The starting design is an 88-residue helical minibinder aimed at cystatin-B, a cysteine protease inhibitor, from the ray-finned fish group Neopterygii. It rests its first and third helices against the target's strands and neighboring loops. All structures and effects here come from computation, so real binding may differ.

Target sequence: MSMMCGGISAPLDADEDIQKMCDNVKPHAEEKAGKKYDVFTAKTYTTQIVSGTNYFIKIHVGGDDHVHLRVYKKLPCHGGGLELSGMQHSKSLQDPIAYF

Starting binder: GELERLLEAMKVIILNQFLAYLRRKKAEGEPPSEEDFRRFAEKLKYLIRKSKEGELFMEAVIEQAKEVFKQAGMSKSQYERFVRLLRQ

Computed backbone of the complex, before any changes:
């Protein structure tokens, strides 16, 4: 286990709450990708507690194609809300979730 | 300012220590003790009492603790019990 691998917990299966988070940022993800996603299904995720919380989420977007999103959930005292702060394209189901 | 940034940093440290503790208990097959839940809750409550925006700080703690319990594989009822300790 390297520092990059050891800094991320084993991923959890996405649940309804994670899917809702993904749906919230889907329009922004589509804007960054320059296309619409007919399939946008969260598969797994991990979290990192910093000031707020970073969610690193693997999303199936059709066929064998996946994207990884970094979604930052702001602290309530910083106004709350979700920010799509990073996106990686052309991922496979087997590609590990890494910090970015 | 400075105090609030320090309190946020301490919250991050305590929550990550709590995550590590809960993961150890899960790996050991041992439930977390009530005493340890109270100890972690008291550390976080201290920060909440020091914060100028204590209710918002409490809300952040509760939300982030939910992720801690999920990541550690703990039950919803254990999380809810911990939240009750925070609110006492």
């Amino acid at each position: 286990m390297s520092m990059m691998c050891g800094g991320i917990s084993a991923p959890l299966d996405a649940d309804e709450d994670i899917q809702k988070m993904c749906d919230n940022v889907k329009p922004h993800a589509e804007e960054k990708a320059g296309k619409k996603y007919d399939v946008f299904t969260a598969k797994t995720y991990t979290t990192q507690i910093v000031s707020g919380t970073n969610y690193f989420i693997k999303i199936h977007v059709g066929g064998d194609d996946h994207v990884h999103l970094r979604v930052y959930k702001k602290l309530p005292c910083h106004g709350g809300g979700l920010e799509l702060s990073g996106m990686q394209h052309s991922k496979s189901l087997q590609d590990p979730i890494a910090y970015f | 300012g400075e105090l609030e940034r320090l309190l946020e940093a301490m919250k991050v440290i305590i929550l990550n220590q709590f995550l590590a503790y809960l993961r150890r208990k899960k790996a050991e097959g041992e439930p977390p003790s009530e005493e340890d839940f109270r100890r972690f809750a008291e550390k976080l409550k201290y920060l909440i009492r020091k914060s100028k925006e204590g209710e918002l700080f409490m809300e952040a703690v509760i939300e982030q603790a939910k992720e801690v319990f999920k990541q550690a594989g703990m039950s919803k009822s254990q999380y809810e019990r911990f939240v009750r300790l925070l609110r006492q």

On binder helix 1, Glu8 and Lys11 hydrogen-bond to the target's Ser51, Val12 and Leu15 lie against its Val50 and Ile49, and Arg23 reaches its Ser9. On helix 3, Leu56, Glu59 and Ala60 gather around the target's Pro76, while Gln64 hydrogen-bonds to the stretch from Ser51 to Thr53. Farther along, binder residues Glu67, Lys70 and Gln71 meet the target's Tyr55, Asp15 and Thr47, respectively.

Each variant makes a change to the binder and is compared with the template, the best design up to that point.

Q: What does Glu63→Lys do in helix 3?

A: It is predicted to bind worse. Glu63 only grazes the target's Lys73 and Pro76, yet with lysine there the binder can no longer be placed reliably. A likely reason is that the change brings a positive charge close to the positive Lys73.

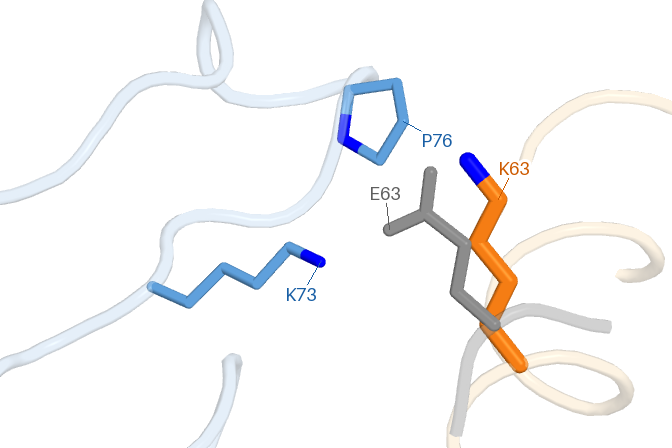
Glu63→Lys near the target's Lys73 and Pro76, with the old side chain in gray, the new one in orange and target residues in blue. Each close-up shows one of several predicted models, with close polar atoms joined by dashes; the discussion ignores those that don't recur across predictions.

Q: How does Glu67→Leu, one turn along the same helix, fare?

A: Computed binding goes up. Glutamate hydrogen-bonds to the target's Tyr55 and leans against it. Leucine gives up that bond but nestles against Thr47, Thr53 and Tyr55 together. Threonine methyl groups and an aromatic ring offer a fairly nonpolar surface, which probably suits leucine better than a charged group that is costly to pull out of water. This variant becomes the template.

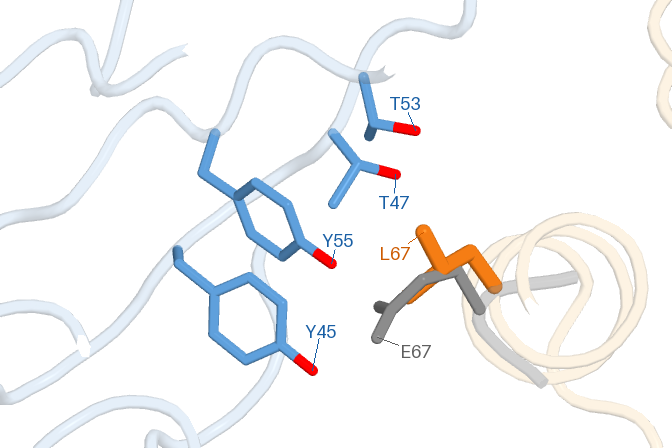
Glu67→Leu with the target's Tyr45, Thr47, Thr53 and Tyr55.

Q: What happens with Gln64→Glu, also in helix 3?

A: The variant ranks far worse. Gln64 lies against the target's Ile49 and hydrogen-bonds to Thr53 and to the backbone of Ser51 and Gly52. With glutamate, the binder's position becomes uncertain. The two side chains have nearly the same shape, but glutamine's amide can both donate and accept hydrogen bonds, while charged glutamate only accepts. Losing the donor and burying a charge could each do the damage. The template keeps Gln64.

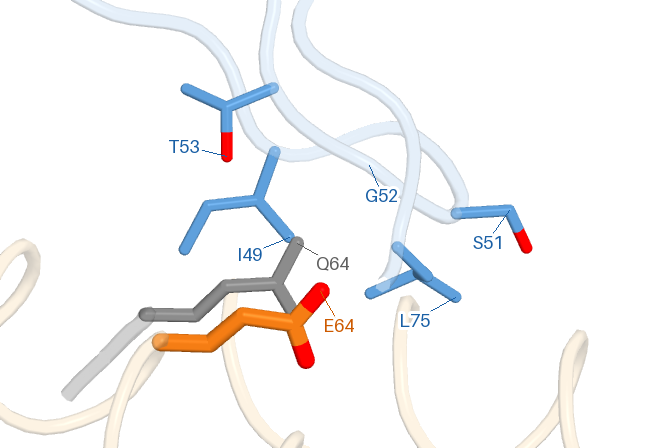
Gln64→Glu with the target's Ile49, Ser51, Gly52, Thr53 and Leu75.

Q: And Leu56→Val, earlier in that helix?

A: This is predicted to destabilize the complex severely. Valine touches the target's Cys77, as leucine does, but the binder's Glu59 and Ala60 lose their hold on Pro76. Valine is shorter and branches next to the backbone, which helices tolerate less well, so it may alter how this part of the helix meets the loop.

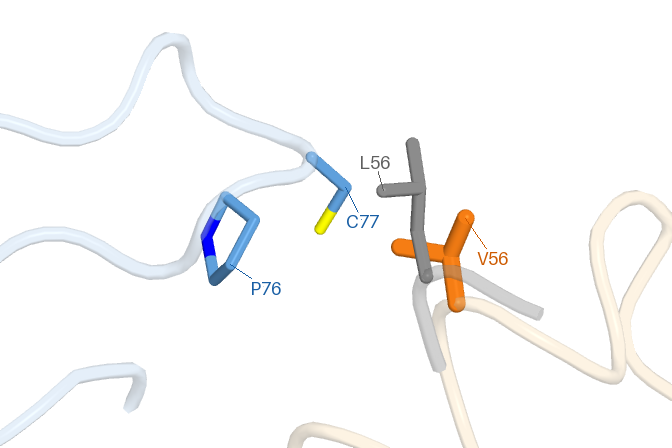
Leu56→Val beside the target's Pro76 and Cys77.

Q: What is the effect of Glu63→Pro?

A: The predicted effect is negative. In the current template, Glu63 forms a salt bridge with the target's Lys73. Proline makes no lasting contact, and the binder's Glu59 and Ala60 come away from Pro76. Proline may disturb the helix because it lacks a backbone NH. It also shares something with the lysine tried here: both remove the negative charge facing Lys73.

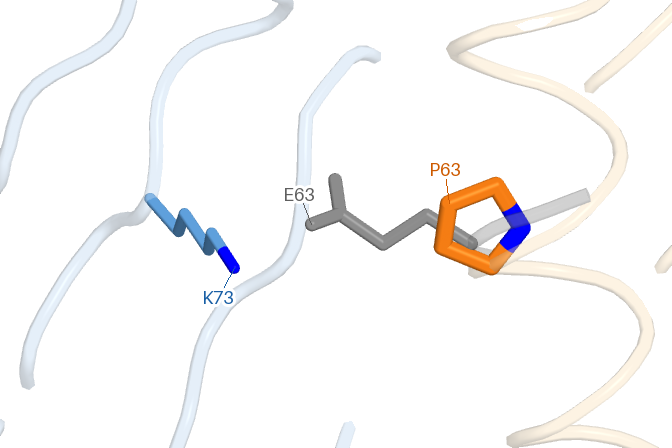
Glu63→Pro and the target's Lys73.

Q: How does Leu56→Lys compare with the template?

A: Computed binding drops sharply. Lysine keeps the contact with the target's Cys77 and adds Pro76, while the binder's Gln71 picks up a contact with Ser9. These gains do not explain the result. Taken with the valine variant, it suggests that the position needs both leucine's shape and its nonpolar character, so Leu56 stays.

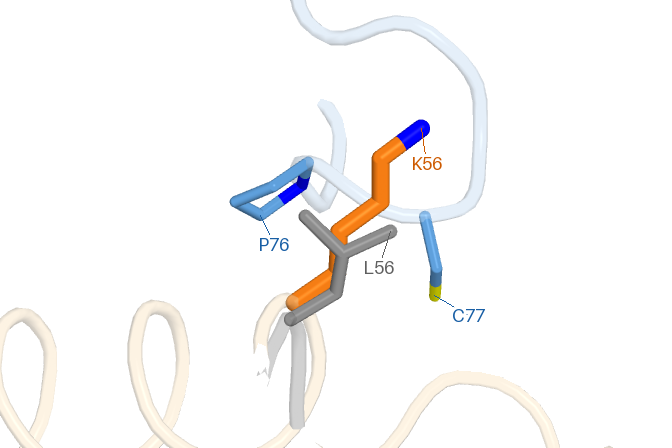
Leu56→Lys beside the target's Pro76 and Cys77.

Q: Over in helix 1, what does Asn16→Met do?

A: It ranks worse. Asparagine just brushes the target's Ile49, whereas methionine settles against both Ile49 and Gly6. Elsewhere, the binder's Leu15 loses Ile49, its Arg23 loses the hydrogen bond to Ser9, and its Gln71 trades a hydrogen bond to Thr46 for nonbonded contact with Ser9. The longer side chain seems to win its place at its neighbors' expense.

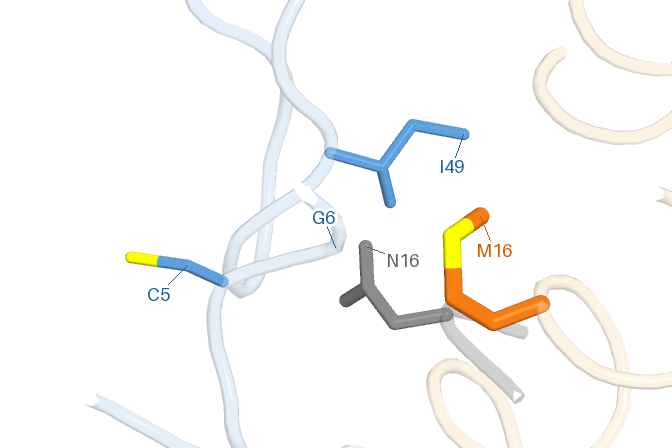
Asn16→Met with the target's Cys5, Gly6 and Ile49.

Q: What about Ser77→Ala, in the binder's helix 4?

A: Computed binding is essentially unchanged. Neither serine nor alanine keeps up any contact with the target, so removing the hydroxyl has little apparent bearing on the interface. The change is not carried forward.

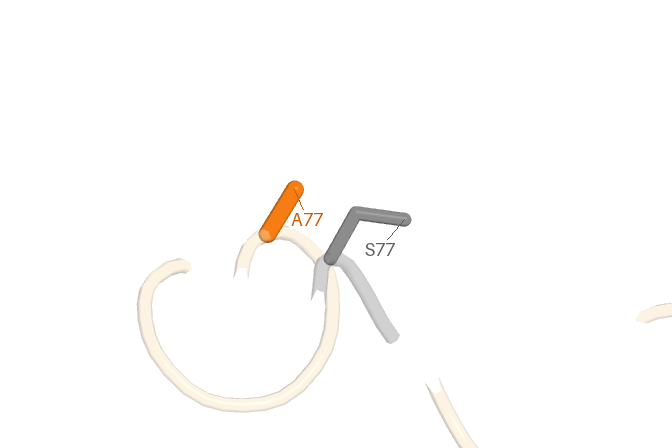
Ser77→Ala in the binder, with no target residue near enough to be drawn.

Q: Back in helix 3, how does Gln71→Trp turn out?

A: It is predicted to bind much worse. In this template, Gln71 hydrogen-bonds to the target's Ser9 and Thr46. Tryptophan spreads across Gly7, Ser9, Thr47, Gln48 and Ile49, with hydrogen bonds to Ser9 and Thr47. Helix 1, however, loses hydrogen bonds from Glu8, Lys11 and Arg23 to the target's His78, Ser51 backbone and Ser9, respectively. The bulky ring may shift the whole binder, showing how a residue can touch more of the target while the overall fit suffers.

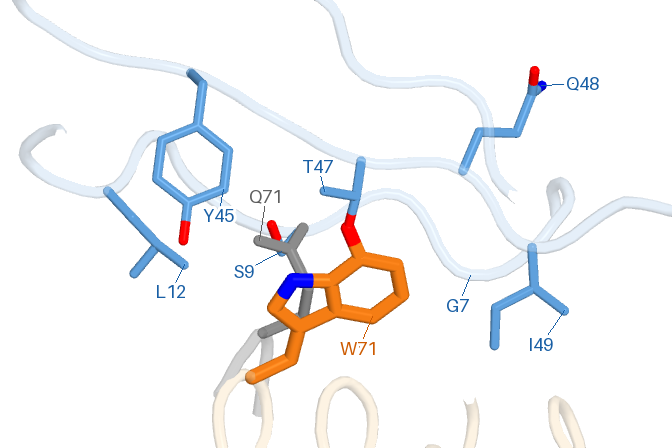
Gln71→Trp with the target's Gly7, Ser9, Leu12, Tyr45, Thr47, Gln48 and Ile49.

Q: What comes of Val12→Ile, in helix 1?

A: The predicted effect is strongly negative. The binder's Val12 sits against the target's Ile49 and Val50, and with isoleucine no dependable arrangement of the complex emerges. The side chain is still nonpolar and only one carbon larger, which suggests there is little spare room here.

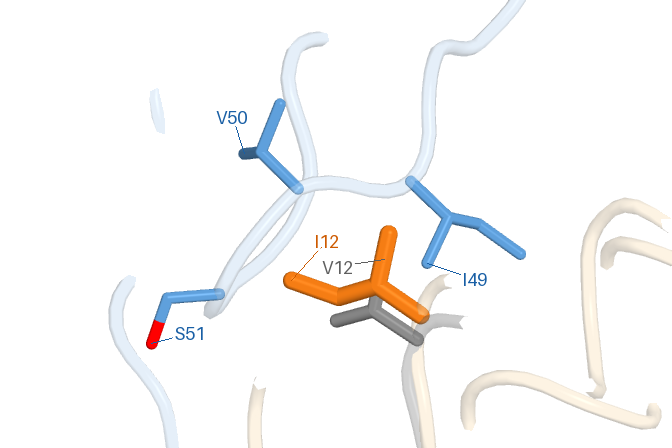
Val12→Ile with the target's Ile49, Val50 and Ser51.

Q: How about Arg23→Gln, farther along helix 1?

A: It ranks about level with the template. Arginine hydrogen-bonds to the target's Ser9, which the shorter glutamine hardly reaches. That bond appears to contribute little, perhaps because water can readily take its place. The template retains arginine.

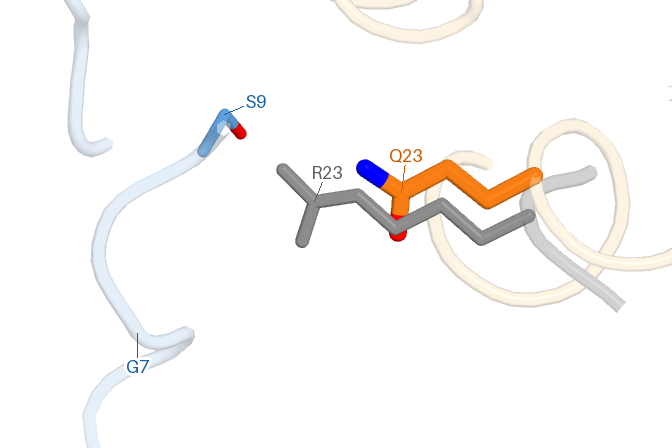
Arg23→Gln near the target's Gly7 and Ser9.

Q: What does Ala60→Val do in helix 3?

A: Predicted binding holds roughly steady. Alanine touches the target's Pro76, and valine extends that contact to Leu75, but the binder's Glu59 slips off Pro76. The gain and the loss may cancel out. Ala60 remains in the template.

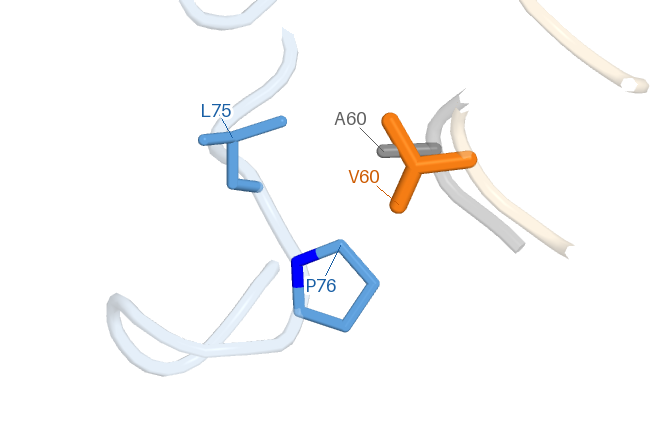
Ala60→Val beside the target's Leu75 and Pro76.

Q: And Val68→Ser, in the same helix?

A: Computed binding falls steeply. Val68 has only glancing contact with the target's Ile49, yet the serine variant cannot be positioned with any certainty. So slight a contact does not account for this. Valine may support the binder's own packing or shield the nonpolar surface around Ile49, jobs that a small polar residue would do poorly.

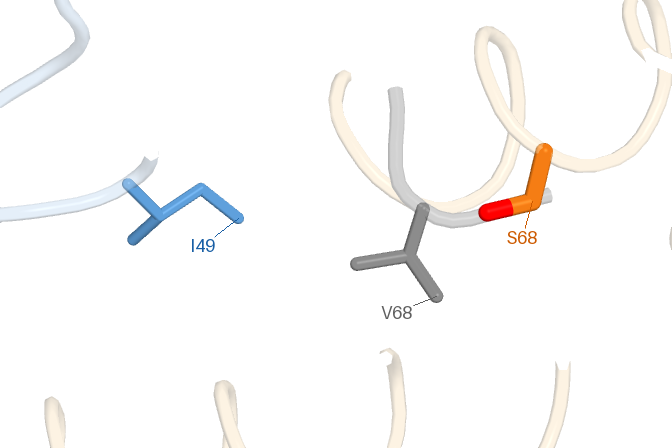
Val68→Ser near the target's Ile49, with the variant overlaid on the template's pose.

Q: How does Gln71→Leu fare?

A: This variant ranks far below the template. Leucine rests against the target's Ser9 but cannot reproduce glutamine's hydrogen bonds to Ser9 and Thr46. This spot seems to call for a polar group, although the tryptophan variant shows that hydrogen bonding alone is not enough.

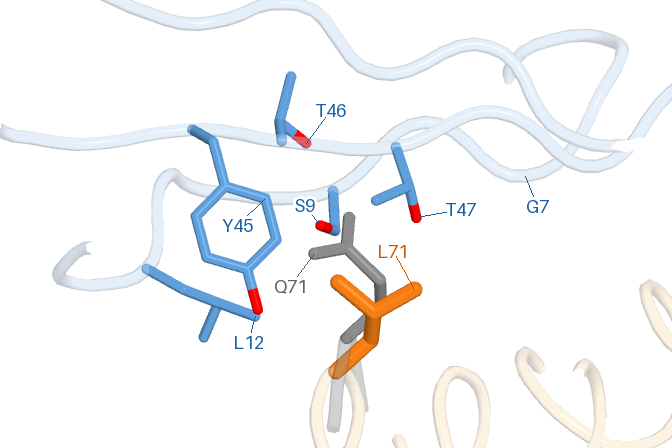
Gln71→Leu with the target's Gly7, Ser9, Leu12, Tyr45, Thr46 and Thr47.

Q: What does Gln71→Asn do at that position?

A: It is predicted to bind worse, though by less than leucine or tryptophan. Asparagine stays against the target's Ser9 and hydrogen-bonds to it, but bonds to Thr47 in place of Thr46. The binder's Leu15 loses Ile49, and its Arg23 loses Ser9. Together, the variants here suggest that both the amide and glutamine's reach matter, so Gln71 stays.

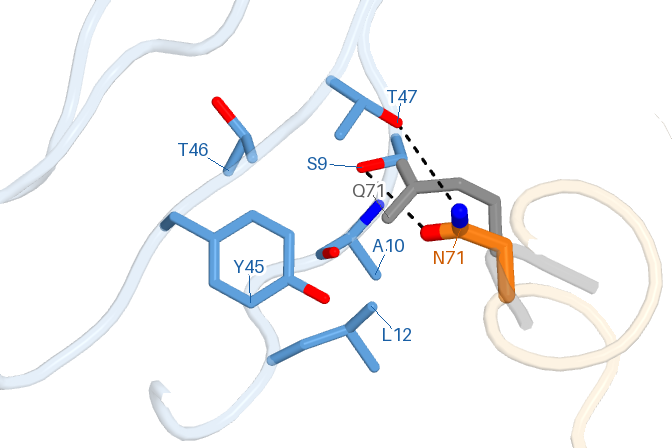
Gln71→Asn with the target's Ser9, Ala10, Leu12, Tyr45, Thr46 and Thr47.

Q: What is the effect of Val12→Ala, in helix 1?

A: The change is predicted to stabilize the complex. Alanine keeps valine's contact with the target's Val50 and gives up Ile49. Other binder residues gain: Glu8 now lies against His78, Lys11 touches Leu75, and Arg23 hydrogen-bonds to the backbone of Gly7. A smaller side chain probably lets helix 1 settle closer, which fits the poor result with isoleucine. Alanine's preference for helices may also help. This variant becomes the template.

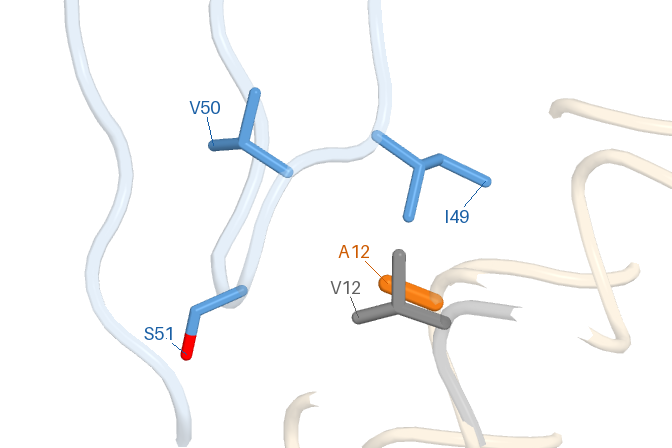
Val12→Ala with the target's Ile49, Val50 and Ser51.

The best design overall carries Val12→Ala/Glu67→Leu. It is predicted to bind far better than the starting design, and its interface is modelled with confidence.

Final binder: GELERLLEAMKAIILNQFLAYLRRKKAEGEPPSEEDFRRFAEKLKYLIRKSKEGELFMEAVIEQAKLVFKQAGMSKSQYERFVRLLRQ

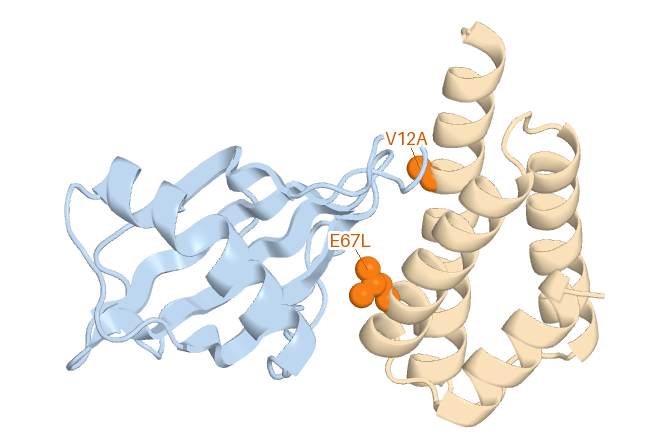
The final complex, with the target in pale blue, the binder in pale orange and the changed side chains, Ala12 and Leu67, as orange spheres.

For this target, the predictions favor a close fit around its Ile49 to Thr53 segment. Binder position 12 does best with a small alanine against Val50, and position 64 with a neutral glutamine that hydrogen-bonds to the loop backbone and Thr53. Next to them, nonpolar leucine at 67 suits the surface formed by the target's Thr47, Thr53 and Tyr55. The binder's Val68 and Asn16 are worth keeping too, the latter hydrogen-bonding to the backbone of Ile49 in the final design.

On either side, the favored binder residues are Leu56 against the target's Pro76 and Cys77, a negative Glu63 facing Lys73, and Gln71 reaching the strand at Thr46. The binder's Glu8, Lys11, Leu15, Glu59 and Lys70 also make contacts, but their importance is untested. Binder positions 23, 60 and 77 tolerate the substitutions tried.

The predictions argue against added bulk at binder positions 12, 16 and 71, a negative charge at 64, lysine or proline at 63, and serine at 68. They also disfavor valine or lysine at 56, and a shorter or nonpolar side chain at 71. Above all, they favor side chains that fit their own spot while leaving the rest of the interface in place.